# Substitutions in a minibinder against phosphoglycolate phosphatase

A methionine on a helix of phosphoglycolate phosphatase sits at the centre of this site, its flexible, oily side chain ringed by nonpolar and charged neighbours. A 64-residue minibinder covers it with its second and third helices. All structures and binding effects here are computed, not measured, and may be mistaken.

Target sequence: MKKNIVFDLDGTLLDTLEDIAISANFALVSLGFEAQEREKYRYFVGEGVFKLFENIFASNPQTPERIQEAVTLFQSHYAKQFNQNTKLYDGISKMLTFLQKRGFKMAILSNKPDSFTKMCAMKYLREWKFDVVFGAREGIPRKPNPEGALEICSLLHVKPDACYYVGDTMIDMQTANNAGMIALGALWGFREEAELKEHGAKYLVKNPSDVIKLLAEV

Starting binder: MSAEKLYKIGSDILNNWYENKKSKEEVFDLFMKFQEELSEQGNPKLALKFFDEKTDVLFKIFRE

Backbone model:
């Protein structure tokens, strides 16, 4: 029935903030810019790595070529150290085990580059079966465009309205609604309740155990 | 070390994991060590290219 669920990665399944901040700040300093405070990255992450640097440079715009230079430095550094501080959020392990035992089909959809998304899944999420793991792929529009989410539904052989989508930013809520999925706003991640409500969360969940409670009767 | 040789070494690690009785975790760890070493010996763009192109192969192994 409705035993299908798609997760965002950063800020939803994995607390990746520190490792992203370290590598992004490496890129900034390498190019002669000031590092950003770690907590500001909560608001820079969500729309992919190119947009992350566009957001950082909002008050001091850079050329696309300069931004790509930062992206390349970030990705090179991050490939070496993405796994230093990254961890599951409390309660995620129990939630995924519950969903898997109840026969949920599970997938990941992230604006993180596809290679890093898959590496994170292999490093941190190998205990659970994810039928589909998609990051940002060439030729596929990023969230909030619903194409990636609709592709997942097609691969799972399910209708979007039979799928839950769990994410921690407005981008995830918009993606779920654009795809016709059931939007769950995760309050343990990067963004605040007001943002998730404003952008169409159908349910707000305080922690992963609330997802268990919500889906126990499905 | 040439780009061809680097890709062949990485490919051989992935292709021989089962025959060498490596666990999936051991293959992942070897992949990460190789990627790190390539990055330190070559330019970062070459290391990232290998990472991007070979992660799908590694991921396929993990799903087996």
């Amino acid at each position: 029935m409705k035993k299908n669920i798609v997760f965002d990665l950063d800020g939803t399944l994995l607390d990746t903030l520190e490792d992203i901040a370290i590598s992004a700040n490496f890129a900034l300093v390498s190019l002669g810019f000031e590092a950003q405070e770690r907590e500001k990255y909560r608001y820079f992450v969500g729309e992919g790595v190119f947009k992350l640097f566009e957001n950082i440079f909002a008050s001091n715009p850079q050329t696309p070529e300069r931004i790509q230079e930062a992206v390349t430095l970030f990705q090179s550094h991050y490939a070496k150290q993405f796994n230093q501080n990254t961890k599951l959020y409390d309660g995620i392990s129990k939630m995924l085990t519950f969903l898997q035992k109840r026969g949920f089909k599970m997938a990941i959809l992230s604006n993180k580059p596809d290679s890093f998304t898959k590496m994170c899944a292999m490093k941190y999420l190998r205990e659970w079966k994810f039928d589909v793991v998609f990051g940002a792929r060439e030729g596929i529009p990023r969230k909030p465009n619903p194409e990636g989410a609709l592709e997942i539904c097609s691969l799972l052989h399910v209708k979007p309205d039979a799928c839950y989508y769990v994410g921690d930013t407005m981008i995830d809520m918009q993606t779920a609604n654009n795809a016709g999925m059931i939007a769950l706003g995760a309050l343990w991640g990067f963004r605040e309740e007001a943002e998730l409500k404003e952008h169409g969360a159908k349910y707000l969940v305080k922690n992963p155990s609330d997802v268990i409670k919500l889906l126990a009767e499905v | 070390m040439s780009a061809e040789k680097l890709y062949k070494i990485g490919s051989d690690i992935l292709n021989n994991w089962y025959e060498n009785k490596k666990s999936k975790e051991e293959v992942f760890d070897l992949f990460m060590k190789f990627q790190e070493e390539l990055s330190e010996q070559g330019n970062p763009k070459l290391a990232l290219k290998f990472f991007d192109e070979k992660t799908d192969v590694l991921f396929k192994i993990f799903r087996e």

Each round modifies the parent, the best design so far.

## Round 1: phenylalanine 51 to tyrosine

The binder's Phe51, on helix 3, rests against the target's Ala79, Ser115, Phe116 and Met119. Tyrosine is predicted to be tolerated, without advantage, so the parent stays. The new ring keeps the same partners, suggesting that its hydroxyl adds little.

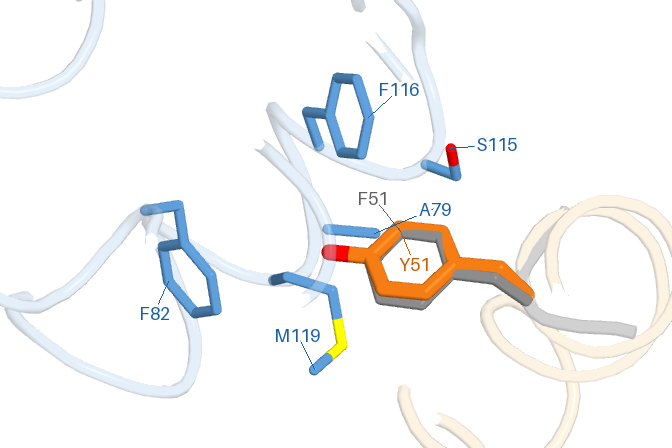
Phenylalanine 51 (gray) to tyrosine (orange), with target Ala79, Phe82, Ser115, Phe116 and Met119 in blue. Dashes in these pictures mark polar contacts in a single prediction; the text goes by what most predictions agree on, which may be fewer bonds.

## Round 2: phenylalanine 59 to glycine

Further along helix 3, Phe59 meets the target's Lys118, Met122 and Val133. Glycine is predicted to weaken binding greatly. It only grazes Met122, and binder Phe28 and Met32 lose contact with target Met122 and Met119, respectively. Glycine's flexibility may unsettle the helix, so the lost ring need not be the cause.

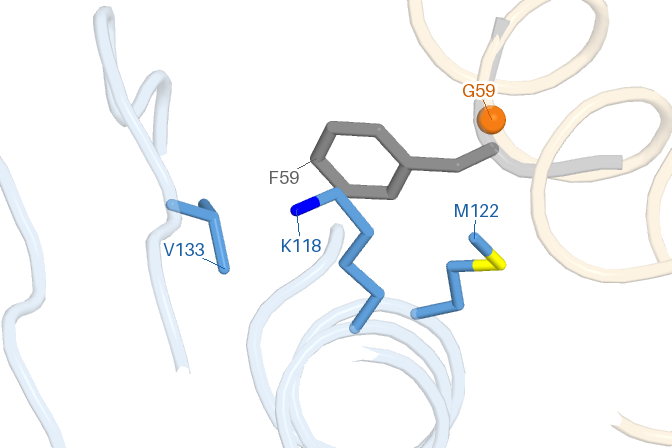
Phenylalanine 59 to glycine, beside target Lys118, Met122 and Val133.

## Round 3: threonine 55 to histidine

Thr55, on binder helix 3, lies against target Ser115 and Met119. Histidine is inferior by the score. It hydrogen-bonds to the target's Asp114 and touches Ser115 and Lys118, but leaves Met119. An exposed hydrogen bond, competing with water, may not repay the lost packing.

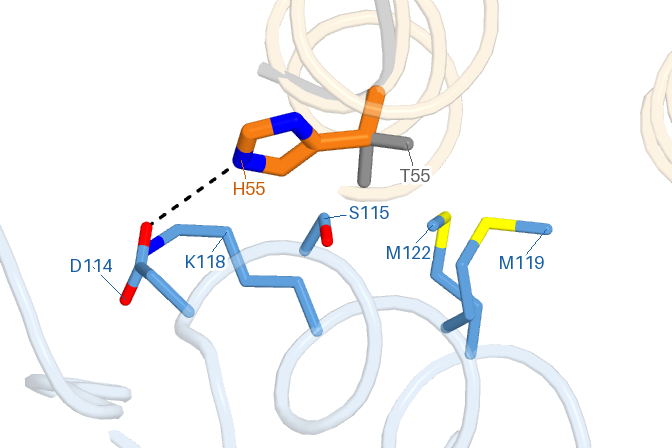
Threonine 55 to histidine, near target Asp114, Ser115, Lys118 and Met119.

## Round 4: glutamate 25 to aspartate, glutamate 36 to lysine

On binder helix 2, Glu25 forms a salt bridge with target Arg126, while Glu36 has no lasting partner. The pair of substitutions is predicted to strengthen binding, and both are carried forward. Asp25 keeps the bridge, Lys36 brushes target Lys80, and binder Met32 now reaches Lys80 too. These small changes do not clearly explain the gain, and neither substitution can be credited alone.

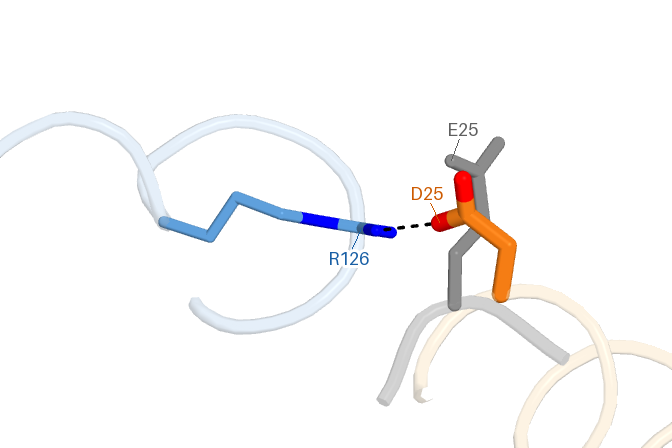
Glutamate 25 to aspartate, with target Arg126.

## Round 5: aspartate 52 to threonine, leucine 58 to valine

On helix 3, Asp52 hydrogen-bonds to target Ser115, and Leu58 spans target Met119 and Met122. The variant is far inferior by the score. Thr52 loses the hydrogen bond, and Val58 reaches only Met122. Either loss could matter, and both new side chains branch next to the backbone, which helices tend to disfavor.

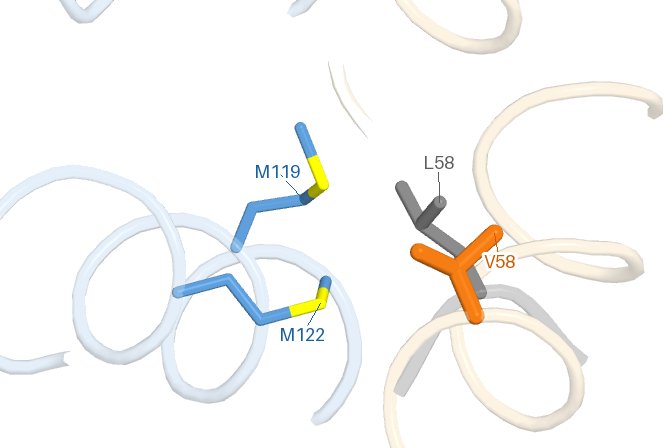
Leucine 58 to valine, beside target Met119 and Met122.

## Round 6: phenylalanine 62 to glutamine

Near the end of helix 3, Phe62 leans on the target's Met122 and Arg126. Glutamine is predicted to be damaging. It retains Met122 but loses Arg126, probably because a flexible amide cannot offer arginine the broad face of an aromatic ring.

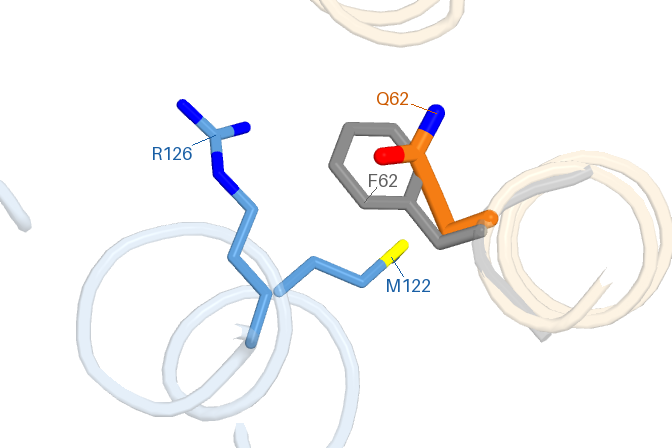
Phenylalanine 62 to glutamine, near target Met122 and Arg126.

## Round 7: methionine 32 to aspartate

The parent's Met32, on helix 2, touches target Lys80 and Phe82. Aspartate is predicted to weaken binding. It finds no stable partner, binder Asp25 loses its salt bridge, and binder Phe28 parts from target Met119 and Lys123. A short, charged side chain seems unable to replace methionine's nonpolar reach, disturbing its neighbours along the helix.

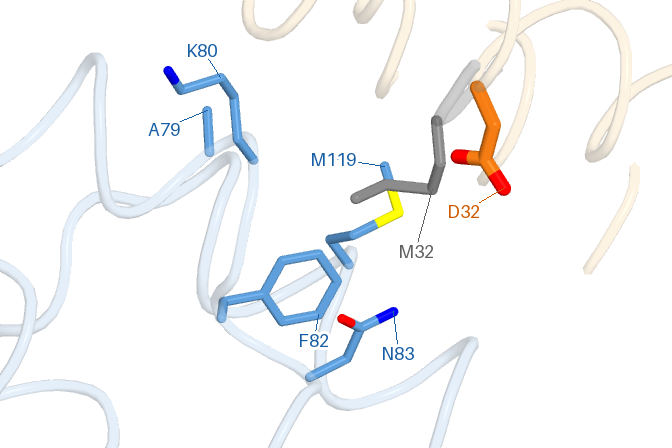
Methionine 32 to aspartate, with target Lys80, Phe82 and Met119.

## Round 8: leucine 58 to tyrosine, phenylalanine 62 to valine

Binder Leu58 and Phe62 share target Met122, with the former also touching Met119 and the latter Arg126. Together these substitutions are predicted to be severely damaging. Tyr58 keeps both methionines, but Val62 falls short of Arg126, and binder Phe28 loses Met122. A ring added at 58 apparently cannot replace one removed at 62, and may itself cause crowding.

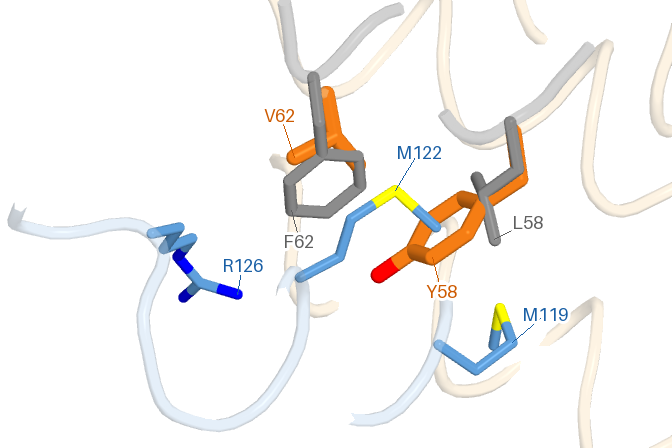
Leucine 58 to tyrosine and phenylalanine 62 to valine, with target Met119, Met122 and Arg126.

## Round 9: phenylalanines 28 and 62 to leucine

From helix 2, Phe28 covers target Met119, Met122 and Lys123, while binder Phe62 meets Met122 and Arg126. With two leucines, the design is far inferior by the score. Leu28 makes only glancing contacts, and Leu62 keeps just Met122. Hydrophobicity alone seems insufficient without the size and shape of the rings.

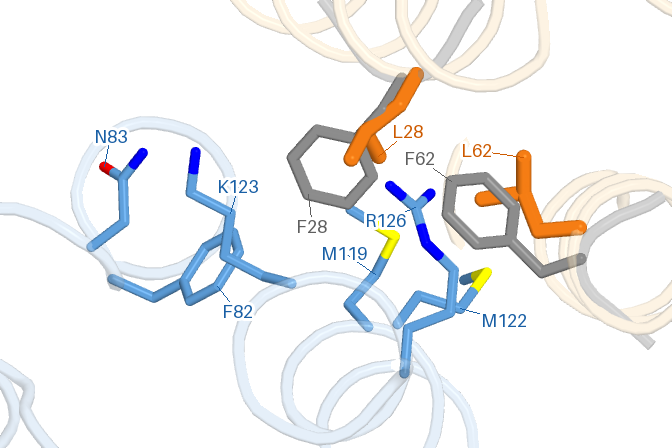
Phenylalanines 28 and 62 to leucine, near target Met119, Met122, Lys123 and Arg126.

## Round 10: leucine 58 to isoleucine, arginine 63 to leucine

Binder Leu58 bridges the two target methionines, and Arg63, at the tip of helix 3, hydrogen-bonds to the backbone of target Phe130 and Asp131. This combination is predicted to weaken binding sharply. Ile58 loses Met119, as valine did, and leucine's side chain cannot donate hydrogen bonds. Either change might be responsible.

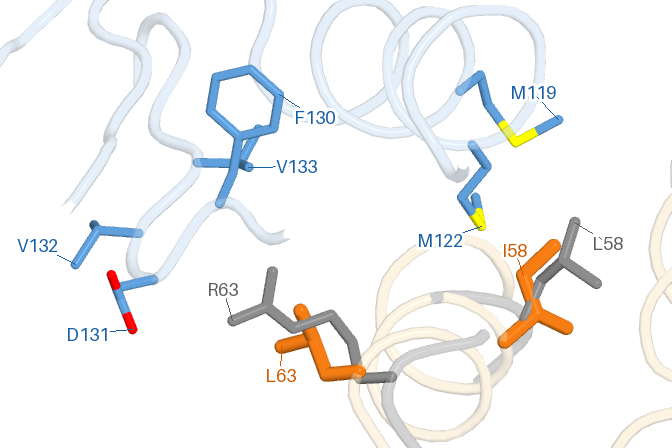
Leucine 58 to isoleucine and arginine 63 to leucine, with target Met119, Met122, Phe130 and Asp131.

## Round 11: threonine 55 to alanine, phenylalanine 59 to tyrosine

The binder's Thr55 contacts target Ser115 and Met119, and its Phe59 contacts Lys118, Met122 and Val133. The substitutions are predicted to be highly damaging. Ala55 keeps its partners, and Tyr59 loses only Met122, so the contacts do not readily explain so large a drop.

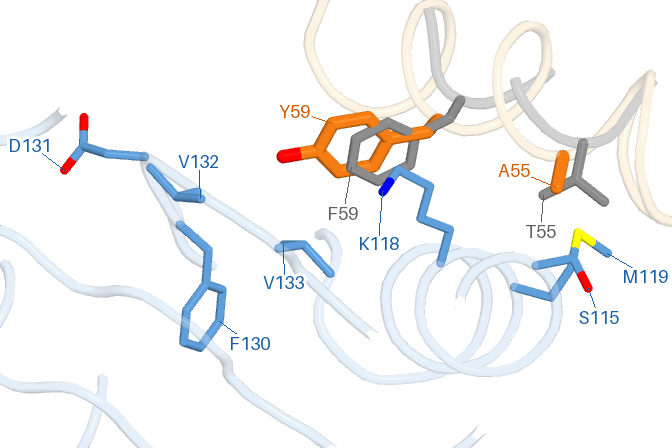
Threonine 55 to alanine and phenylalanine 59 to tyrosine, near target Ser115, Lys118, Met119 and Val133.

## Round 12: phenylalanine 31 to valine, leucine 58 to asparagine

Phe31 and Leu58 converge on target Met119 from binder helices 2 and 3, with Leu58 also meeting Met122. By the score, the variant is far inferior. Val31 still touches Met119, but Asn58 merely skims Met122. Poorer nonpolar cover of the methionines probably outweighs a new hydrogen bond from binder Gln35 to the backbone of target Ala79.

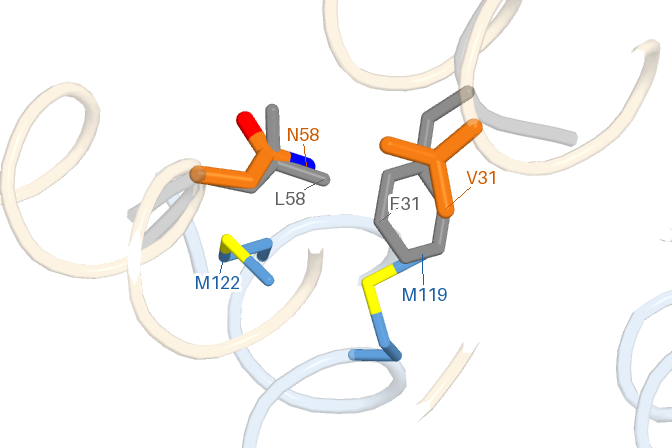
Phenylalanine 31 to valine and leucine 58 to asparagine, beside target Met119 and Met122.

## Round 13: phenylalanine 28 to isoleucine, phenylalanine 59 to leucine

Both binder rings touch target Met122, with Phe28 extending to Met119 and Lys123, and Phe59 to Lys118 and Val133. Replacing them is predicted to weaken binding greatly. Ile28 retains only Lys123, and Leu59 loses Val133. Binder Ser39 and Leu48 gain contacts, but the retreat of position 28 from the methionines may count for more.

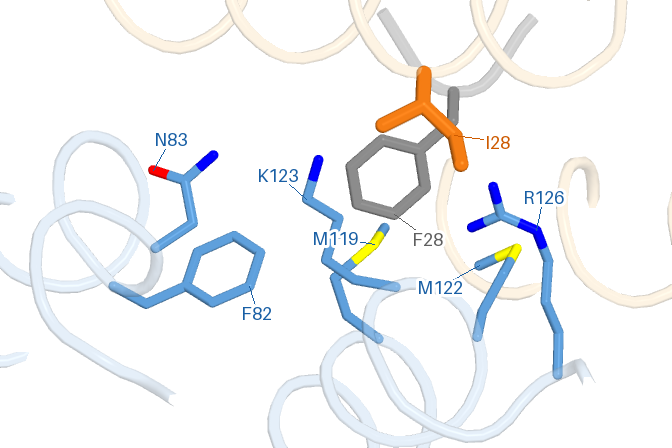
Phenylalanine 28 to isoleucine, with target Met119, Met122 and Lys123.

## Round 14: phenylalanine 51 to methionine, phenylalanine 59 to leucine

Binder Phe51 sits among target Ala79, Ser115, Phe116 and Met119, while Phe59 adjoins target Lys118, Met122 and Val133. This pair is predicted to be very damaging. Met51 loses Met119, and Leu59 again misses Val133. Since tyrosine is tolerated at 51, a ring may matter there, though the two effects cannot be separated.

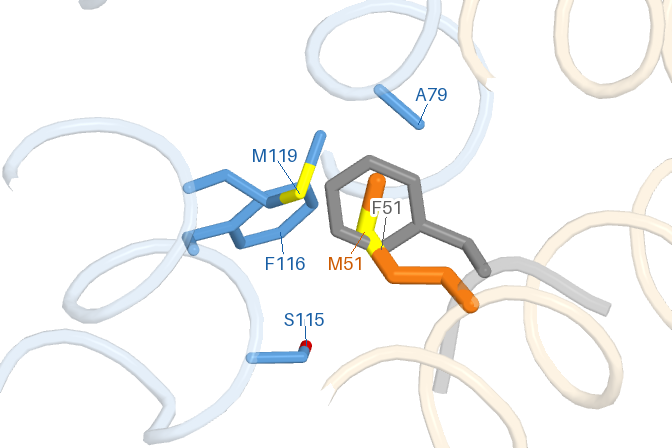
Phenylalanine 51 to methionine, among target Ala79, Ser115, Phe116 and Met119.

## Round 15: leucine 48 to isoleucine

In the parent, still that of round 4, Leu48 lies early in helix 3 and touches target Gln75. Isoleucine is predicted to be advantageous and is carried forward. It reaches target Thr72 and Ser76 as well as Gln75. Binder Ser39 also hydrogen-bonds to the Ser76 backbone and, with binder Glu40, meets target Lys80. The altered branching may seat this edge of the interface more snugly.

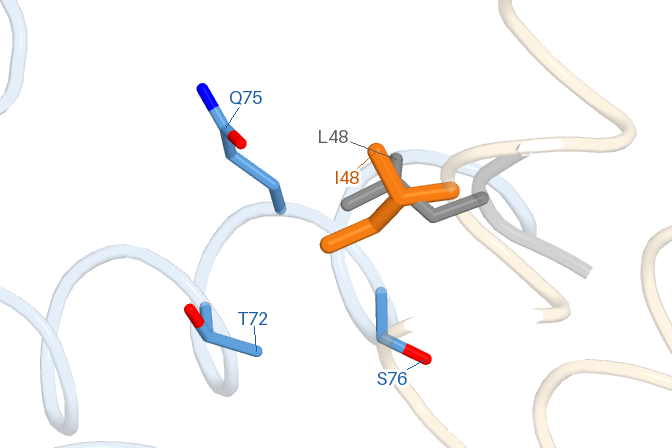
Leucine 48 to isoleucine, beside target Thr72, Gln75 and Ser76.

## Round 16: phenylalanine 59 to aspartate

In the new parent, Phe59 still lies against target Lys118, Met122 and Val133. Aspartate is superior by the score and is kept. It only brushes Lys118 and Met122, while binder Thr55 gains contact with Lys118. Packing does not explain the gain well. A negative charge near the lysine may help, although no salt bridge appears.

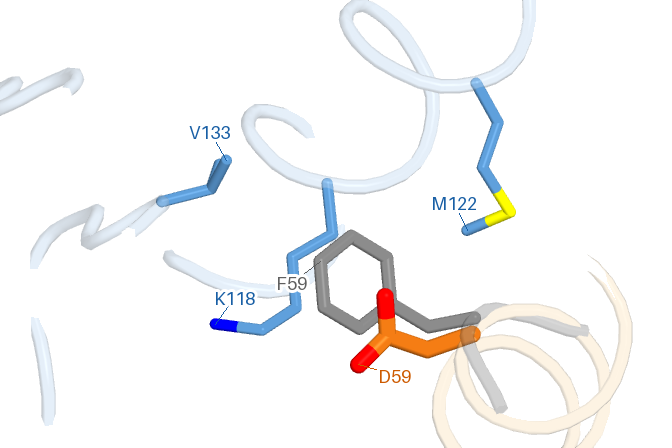
Phenylalanine 59 to aspartate, near target Lys118, Met122 and Val133.

## The resulting design

The best design combines glutamate 25 to aspartate, glutamate 36 to lysine, leucine 48 to isoleucine and phenylalanine 59 to aspartate. It is far superior to the start by the score, and its interface is predicted with confidence.

Final binder: MSAEKLYKIGSDILNNWYENKKSKDEVFDLFMKFQKELSEQGNPKLAIKFFDEKTDVLDKIFRE

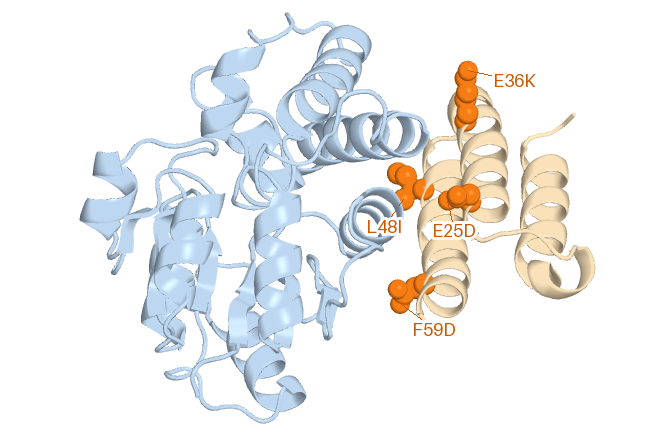
The final complex, with the target pale blue, the binder pale orange and substituted side chains as orange spheres.

## What this target wants

The predictions favor nonpolar cover over the target's Met119 and Met122. The binder supplies it with phenylalanines at 28, 31 and 62, phenylalanine or tyrosine at 51, leucine at 58 and a compact threonine at 55. The evidence for 28, 31 and 58 comes only from paired substitutions, so it is less certain.

Around that core, the favored binder has Ile48 against target Thr72, Gln75 and Ser76, and Met32 against target Lys80 and Phe82. Its acidic Asp25 and Glu40 pair with target Arg126 and Lys80, and its Asp52 hydrogen-bonds to target Ser115. Position 59 needs no ring when aspartate takes its place near target Lys118.

The predictions argue against glycine at 59, histidine at 55, aspartate at 32 and glutamine at 62, and against combinations that pull the binder's core side chains away from the target's Met119.